# Nanobody design against a Bilophila Mor-domain protein

The target is a Mor transcription activator domain-containing protein from Bilophila, and the sequence used may be just one domain of it. The site combines an exposed strand with neighbouring loops and helices.

Target sequence: MSEWVSRPDLEELIGREATEQLCEALGGVPFYVPIKPKPDIELAKIVGFGRACALCEAFGGAYITVPLGNRPEPYKVRIMRLIDEGKAPPQIARELGTTERYVRTILSRYQRKPRQLTFF

Starting nanobody: QVQLVESGGGLVQPGGSLRLSCAASGSTRFITRMGWYRQAPGEQRESVASMLGRSLPTYADSVKGRFTISRDNAKNTVALQMNSLKPEDTAVYYCHAIQSNKYGEDHYWGQGTQVTVSS

In silico complex, binder last:
Amino acid sequence: MSEWVSRPDLEELIGREATEQLCEALGGVPFYVPIKPKPDIELAKIVGFGRACALCEAFGGAYITVPLGNRPEPYKVRIMRLIDEGKAPPQIARELGTTERYVRTILSRYQRKPRQLTFF
Amino acid sequence: QVQLVESGGGLVQPGGSLRLSCAASGSTRFITRMGWYRQAPGEQRESVASMLGRSLPTYADSVKGRFTISRDNAKNTVALQMNSLKPEDTAVYYCHAIQSNKYGEDHYWGQGTQVTVSS
């Protein structure tokens, strides 16, 4: 059974740069994270041994799937579209594979653009 | 177990083209890389081109601009388009695959296909 891992969860675990490298390399391809970290395997070559150790600690012995690295739209555009559809920040975060914290940050940053919100 | 079967080798004149193909069969889930190595008589096996994941290619300097690797993940196949072939490209070409598992990864090799570039 494949376990999906969100981009924000990866970023918290191994940082933004390593997450982009991993998603570009193996996005959409299920792969095993080994029980014991090894410096000479593909995972370690992609993210570095230290970050491979972090992945092994979190997911060792399981197989996971990570997001594609090539996204057609910025998160801010996608978040604004989903809020306009009436979806709540927690739901938006789940649908986009990001955190509620990030969603709320984006909404706060762009809330005063030339568009009116009609909430109570 | 993964079995790799190459095809497309042969004899060609300098400047000519060949297309190699490799099909993976058996337990093919969790393959993270497929690619091509070559070995000329008396020489060490060397990497030619490989595809990491679905779309990230790497090439040896000696073949950049002349060879193109492609991977069809749905069919677990990898192909190598070889253009502007030179006598120095003469070798046995081997398909290679890396498959992840809970203990690390396994490497698989095909039987090889001969490519000969000669006047």
């Amino acid at each position: 059974m494949s376990e999906w891992v969100s981009r924000p969860d990866l970023e918290e675990l191994i940082g933004r740069e390593a997450t982009e490298q991993l998603c570009e390399a193996l996005g959409g391809v299920p792969f095993y994270v080994p029980i014991k970290p090894k410096p000479d395997i593909e995972l370690a070559k992609i993210v570095g041994f230290g970050r491979a150790c972090a992945l092994c600690e979190a997911f060792g012995g399981a197989y996971i799937t990570v997001p594609l690295g090539n996204r057609p739209e910025p998160y801010k555009v996608r978040i604004m579209r989903l809020i306009d559809e009436g979806k709540a920040p927690p739901q938006i975060a789940r649908e986009l594979g990001t955190t509620e914290r990030y969603v709320r940050t984006i909404l706060s940053r762009y809330q005063r653009k030339p568009r009116q919100l009609t909430f109570f | 177990q993964v079995q790799l079967v190459e095809s497309g080798g042969g004899l060609v004149q300098p400047g000519g083209s060949l297309r190699l193909s490799c099909a993976a069969s058996g337990s093919t889930r969790f393959i993270t890389r497929m690619g091509w190595y070559r070995q000329a008589p008396g020489e060490q096996r060397e990497s030619v081109a490989s595809m990491l994941g679905r779309s990230l290619p790497t090439y040896a300097d000696s073949v950049k601009g002349r060879f193109t690797i492609s991977r069809d993940n749905a069919k677990n196949t990898v192909a190598l388009q070889m253009n502007s072939l030179k006598p120095e490209d003469t070798a046995v070409y081997y398909c290679h695959a890396i498959q992840s598992n809970k203990y690390g990864e396994d490497h698989y090799w095909g039987q090889g296909t001969q490519v000969t570039v000669s006047s």

Residues are numbered sequentially along each chain, without an antibody numbering scheme. All structures and outcomes here are computed from modelled interfaces, not measured. Every mutation is in the nanobody, and each trial is compared with the working design, the best one so far.

## The CDR3 tip and CDR1

Trial 1 makes Y103→D in CDR3. The tyrosine rests against target I35, and its backbone hydrogen-bonds to target K38. The variant comes out far behind in the prediction, with no reliable binding pose. A short, charged side chain is probably a poor neighbour for the hydrophobic isoleucine.

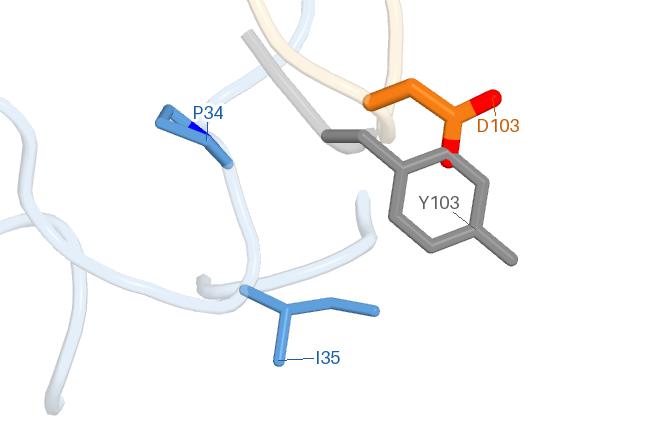
Y103→D overlaid on the earlier pose near target P34 and I35, with the old side chain gray, the new one orange and target residues blue. In every panel, a dashed line is a polar contact in that particular model; the description keeps to bonds found in a majority of the models.

Trial 2 tests F30→W in CDR1, where the phenylalanine sits against target P30, Y32 and Y63. This is predicted to impair binding severely, and the model finds no convincing placement. The patch of proline and aromatic rings may fit a phenyl group too closely to admit an indole.

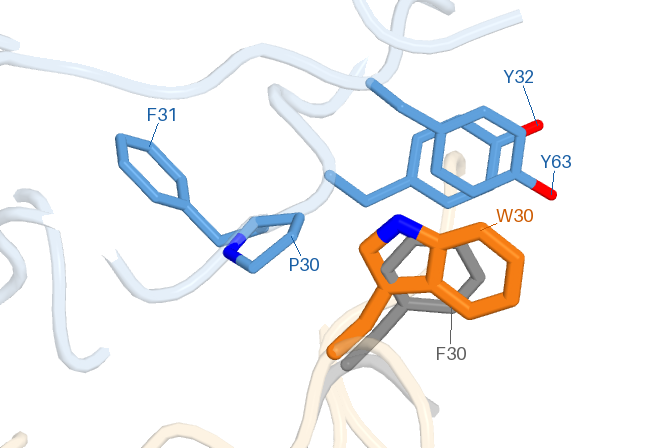
F30→W beside target P30, F31, Y32 and Y63.

Trial 3 combines R33→H, N101→F and K102→Y. Nanobody R33 forms a salt bridge with target E42, and N101 only grazes target Y32 and P34. K102 lies against target Y32, I35 and G61 and shares a main-chain hydrogen bond with I35. The set is predicted to be very harmful and yields no dependable pose. Losing the salt bridge or crowding CDR3 with rings could explain it, but the effects cannot be separated.

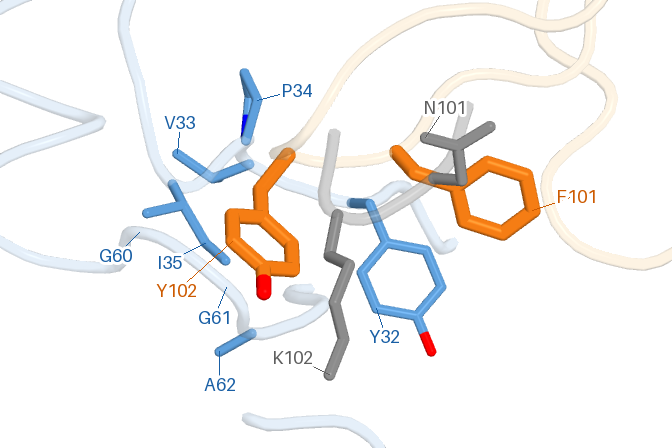
K102→Y and N101→F overlaid on the earlier pose near target Y32, V33, P34, I35 and G61.

## CDR3 along the target strand and loop

Trial 4 introduces E105→R. The glutamate touches target I41 and hydrogen-bonds to the backbone of target E42, close to that residue's own negative charge. The mutation comes out far behind in the prediction, leaving the pose uncertain. Although charge reversal looks attractive here, a carboxylate can accept a hydrogen bond from a backbone NH and an arginine side chain cannot. That bond probably outweighs the repulsion.

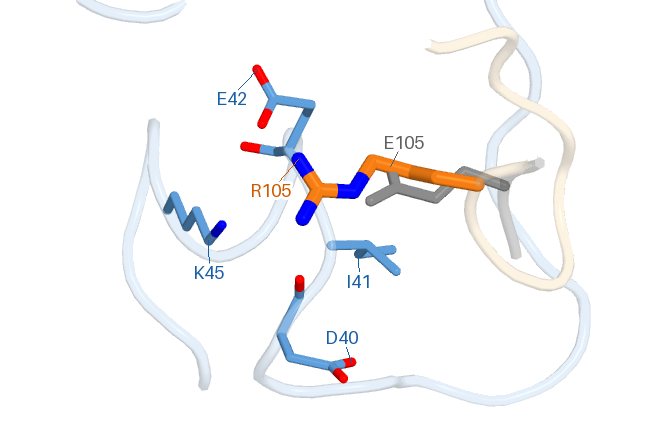
E105→R overlaid on the earlier pose near target D40, I41, E42 and K45.

Trial 5 makes S100→F. The serine lies against target Y32 and hydrogen-bonds to its backbone. Binding is predicted to be greatly impaired, and no trustworthy complex emerges. Phenylalanine lacks the hydroxyl and probably needs more room than the strand allows.

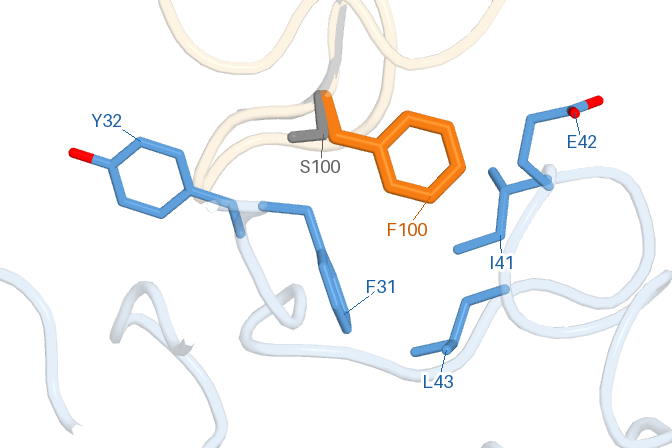
S100→F overlaid on the earlier pose among target F31, Y32, I41, E42 and L43.

Trial 6 tries S100→T at the same contact with target Y32. It is predicted to be helpful and becomes the working design. Threonine keeps both the hydrogen bond and the packing. Elsewhere, nanobody L52 gains contact with target L26, and the close approach of like charges between nanobody E105 and target E42 disappears. The added methyl may settle the loop while leaving the hydroxyl in place.

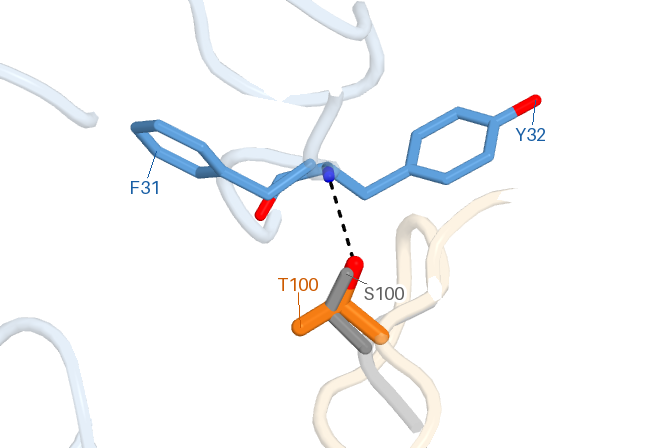
S100→T beside target F31 and Y32.

Trial 7 makes N101→R, replacing the asparagine that brushes target Y32 and P34. It is predicted to be strongly harmful. Arginine makes no more contact than asparagine did, while nanobody K102 loses its packing against target I35 and nanobody Y103 loses its bond to target K38. Position 101 may therefore help shape the loop for its neighbours.

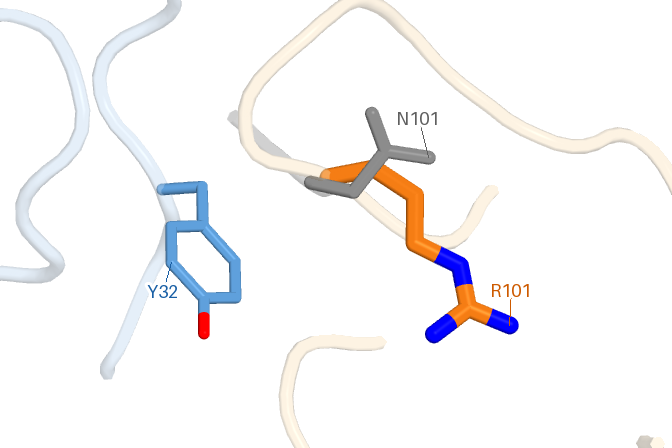
N101→R beside target Y32.

Trial 8 combines T32→I, K102→R and Y103→I. Nanobody T32 touches target L26, K102 meets target Y32, I35 and G61, and Y103 meets target I35 and K38. Together they come out ahead in the prediction, and all three enter the working design. Nanobody I32 touches target E42 as well as L26, and R102 preserves the lysine's contacts. I103 keeps the backbone bond to K38 but no longer leans on I35. A more hydrophobic partner for target L26 is a plausible gain, though this trial cannot credit any single mutation.

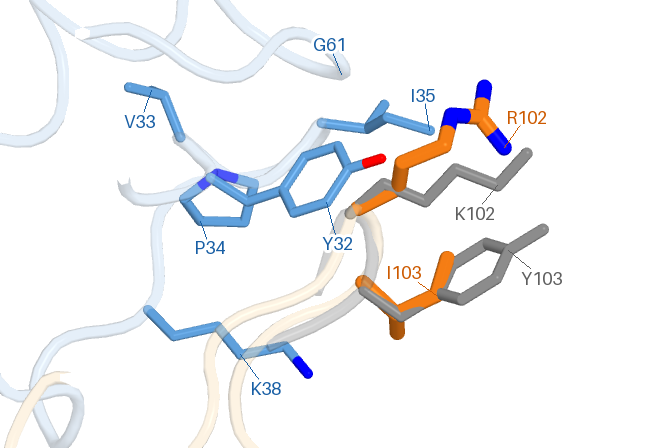
K102→R and Y103→I near target Y32, V33, P34, I35, K38 and G61.

Trial 9 tests E105→F. The glutamate now rests on target I41 and E42 and still bonds to the E42 backbone. The prediction puts the variant far behind, without a credible pose. Phenylalanine removes the acid as arginine did, and its ring seems no substitute for the hydrogen bond.

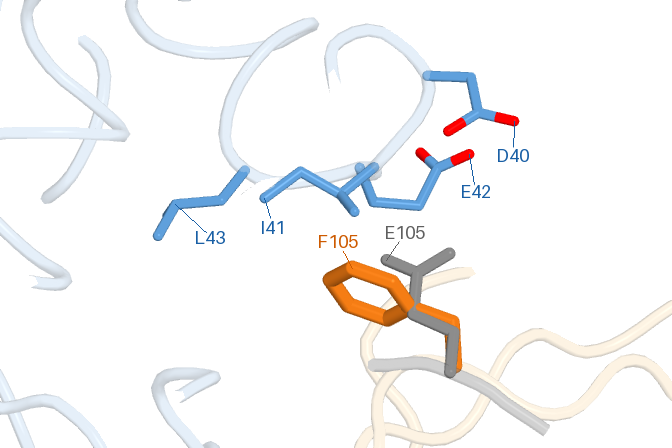
E105→F near target D40, I41, E42 and L43.

## CDR2 and the CDR3 contacts

Trial 10 makes S55→D in CDR2, where the serine has no consistent contact with the target. The mutation is predicted to improve binding and is carried forward. The backbone of D55 hydrogen-bonds to target Y110, and nanobody R54 gains contact with target L68. Neither contact uses the carboxylate, so its role is unexplained, although it may favor a different loop position.

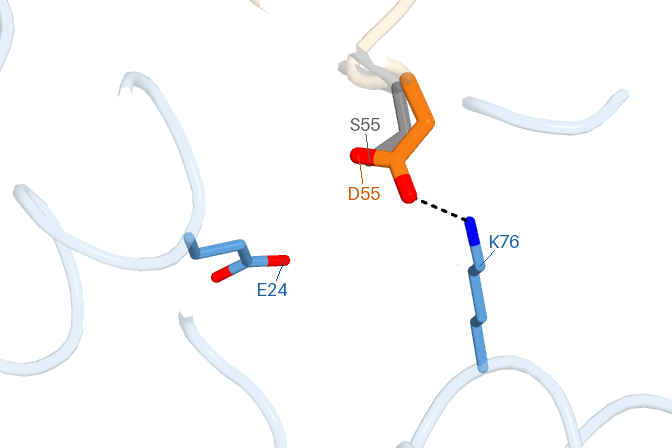
S55→D with the old binder overlaid on the new pose, near target E24 and K76.

Trial 11 combines D55→S, T100→L and R102→K. Nanobody D55 bonds to target Y110, T100 bonds to the target Y32 backbone, and R102 lies against target Y32, I35 and G61. The combination is predicted to impair binding badly, and its placement is unresolved. Two mutations restore residues from earlier working designs, which makes leucine the main suspect without isolating it.

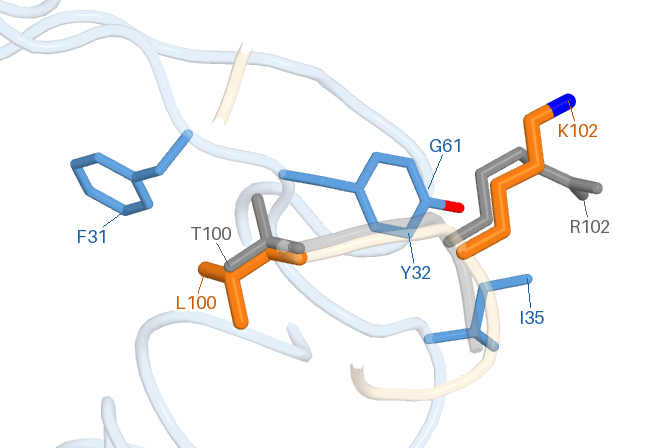
R102→K and T100→L near target F31, Y32, I35 and G61.

Trial 12 makes I98→W in CDR3, where the isoleucine sits against target E42. It comes out far behind in the prediction. Tryptophan touches the same glutamate and gains no new partner, while nanobody R102 loses its packing against target I35. The bulky ring may push the loop out of position.

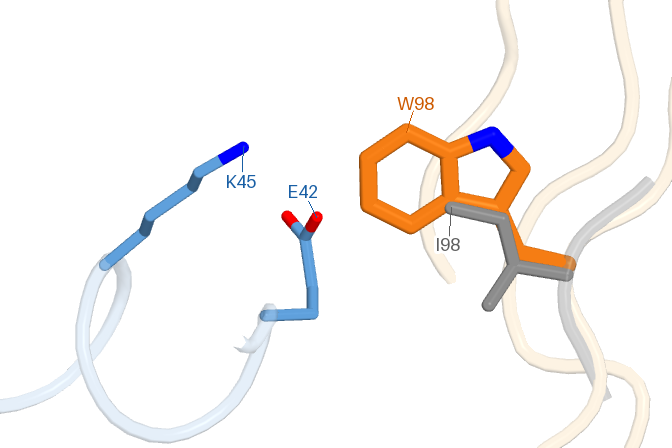
I98→W beside target E42 and K45.

Trial 13 tests T100→L alone, replacing the threonine that touches target Y32 and bonds to its backbone. This is predicted to be very harmful, with no settled pose. Leucine is thus enough to produce a loss like that in trial 11. Like phenylalanine, it is larger than threonine and has no hydroxyl.

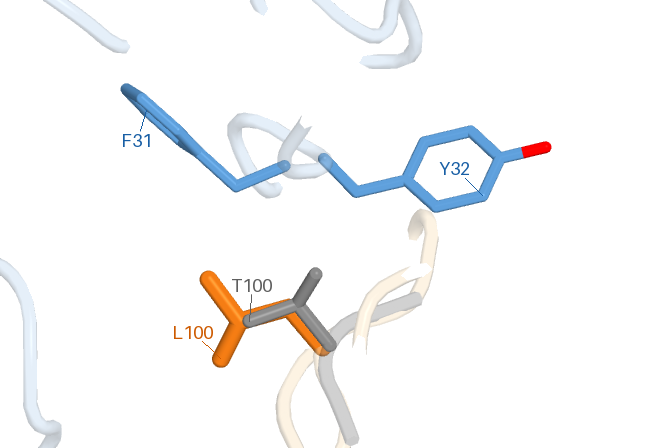
T100→L beside target F31 and Y32.

Trial 14 makes I103→Y, where the isoleucine's contact is a backbone bond to target K38. The mutation is predicted to be harmless but no real gain, so the working design keeps isoleucine. Tyrosine retains the bond and restores packing against target I35. That packing appears optional, and the gain in trial 8 more likely came from nanobody I32, R102 or both.

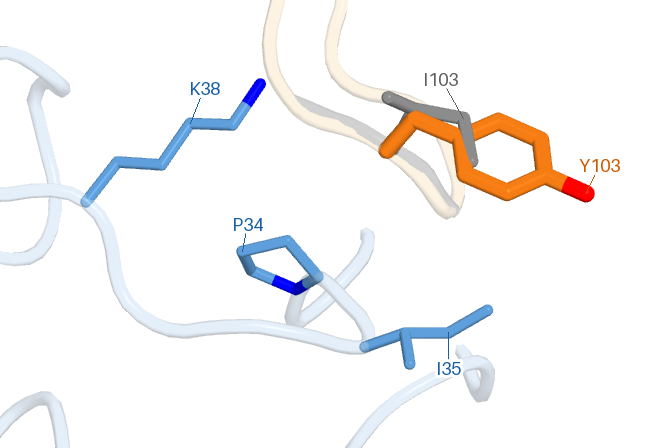
I103→Y near target P34, I35 and K38.

Trial 15 tries E105→K at the glutamate that meets target I41 and E42. Binding is predicted to be severely impaired, and the model cannot place the nanobody with confidence. Lysine, arginine and phenylalanine all lack a side-chain acceptor for the target backbone, which may be their shared problem.

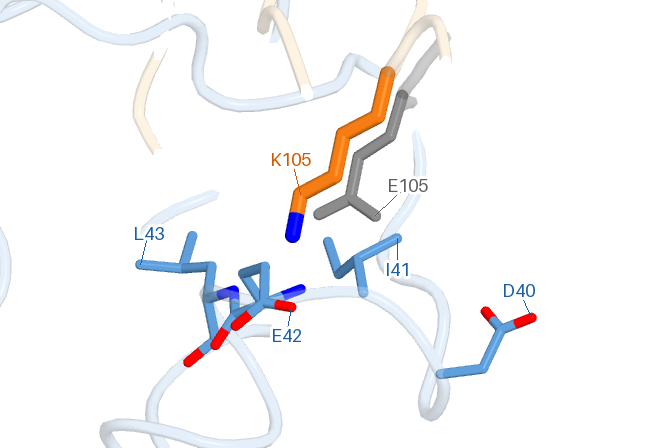
E105→K overlaid on the earlier pose near target D40, I41, E42 and L43.

Trial 16 makes T100→K at the contact with target Y32 and its backbone. The variant lands far behind in the prediction and has no well-defined pose. Lysine can donate hydrogen bonds, but it is probably too long to take the place of a small hydroxyl side chain.

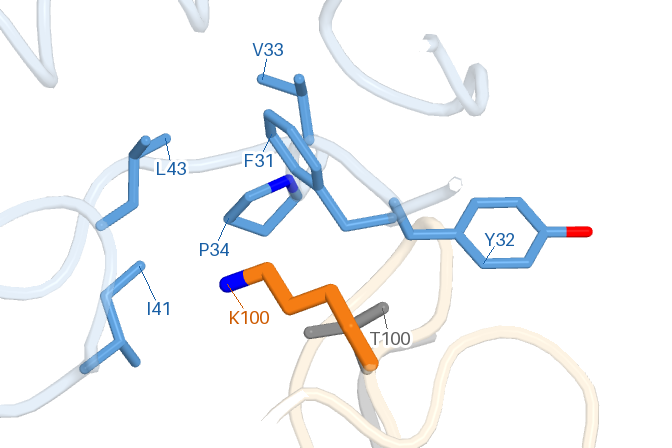
T100→K overlaid on the earlier pose among target F31, Y32, V33, P34, I41 and L43.

## The whole interface

The best design is the one from trial 10, carrying T32→I, S55→D, S100→T, K102→R and Y103→I. It comes out far ahead of the start in the prediction, with a confidently modelled interface.

Final nanobody: QVQLVESGGGLVQPGGSLRLSCAASGSTRFIIRMGWYRQAPGEQRESVASMLGRDLPTYADSVKGRFTISRDNAKNTVALQMNSLKPEDTAVYYCHAIQTNRIGEDHYWGQGTQVTVSS

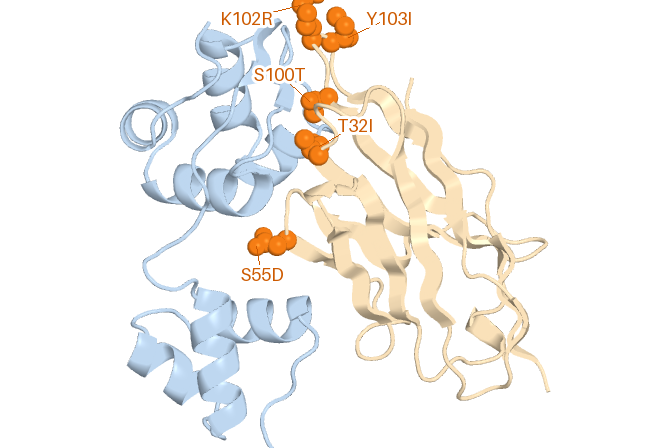
The final complex, with the target pale blue, the nanobody pale orange and the side chains that differ from the start shown as orange spheres.

The predictions favor a CDR3 that hydrogen-bonds to the target's backbone. Nanobody position 100 needs a small hydroxyl side chain against target Y32, with threonine ahead of serine. Position 105 does best with glutamate, despite the acidic target E42 nearby. Arginine or lysine at 102 can lie across target Y32, I35 and G61, and position 103 accepts isoleucine or tyrosine.

In CDR1, the favored design has F30 on the target P30, Y32 and Y63 patch and I32 against target L26. It also keeps the salt bridge from R33 to target E42, though R33 is never tested alone. CDR2 is predicted to do better with aspartate at 55, while its L52 covers target A25, L26 and I46 and its other residues reach target V29, L68 and R109 to Q111.

The predictions argue against tryptophan at nanobody positions 30 and 98, large side chains at 100, arginine at 101, aspartate at 103, and basic or aromatic replacements at 105. On this surface they favor modest changes that preserve the backbone hydrogen bonds and the fit of CDR3.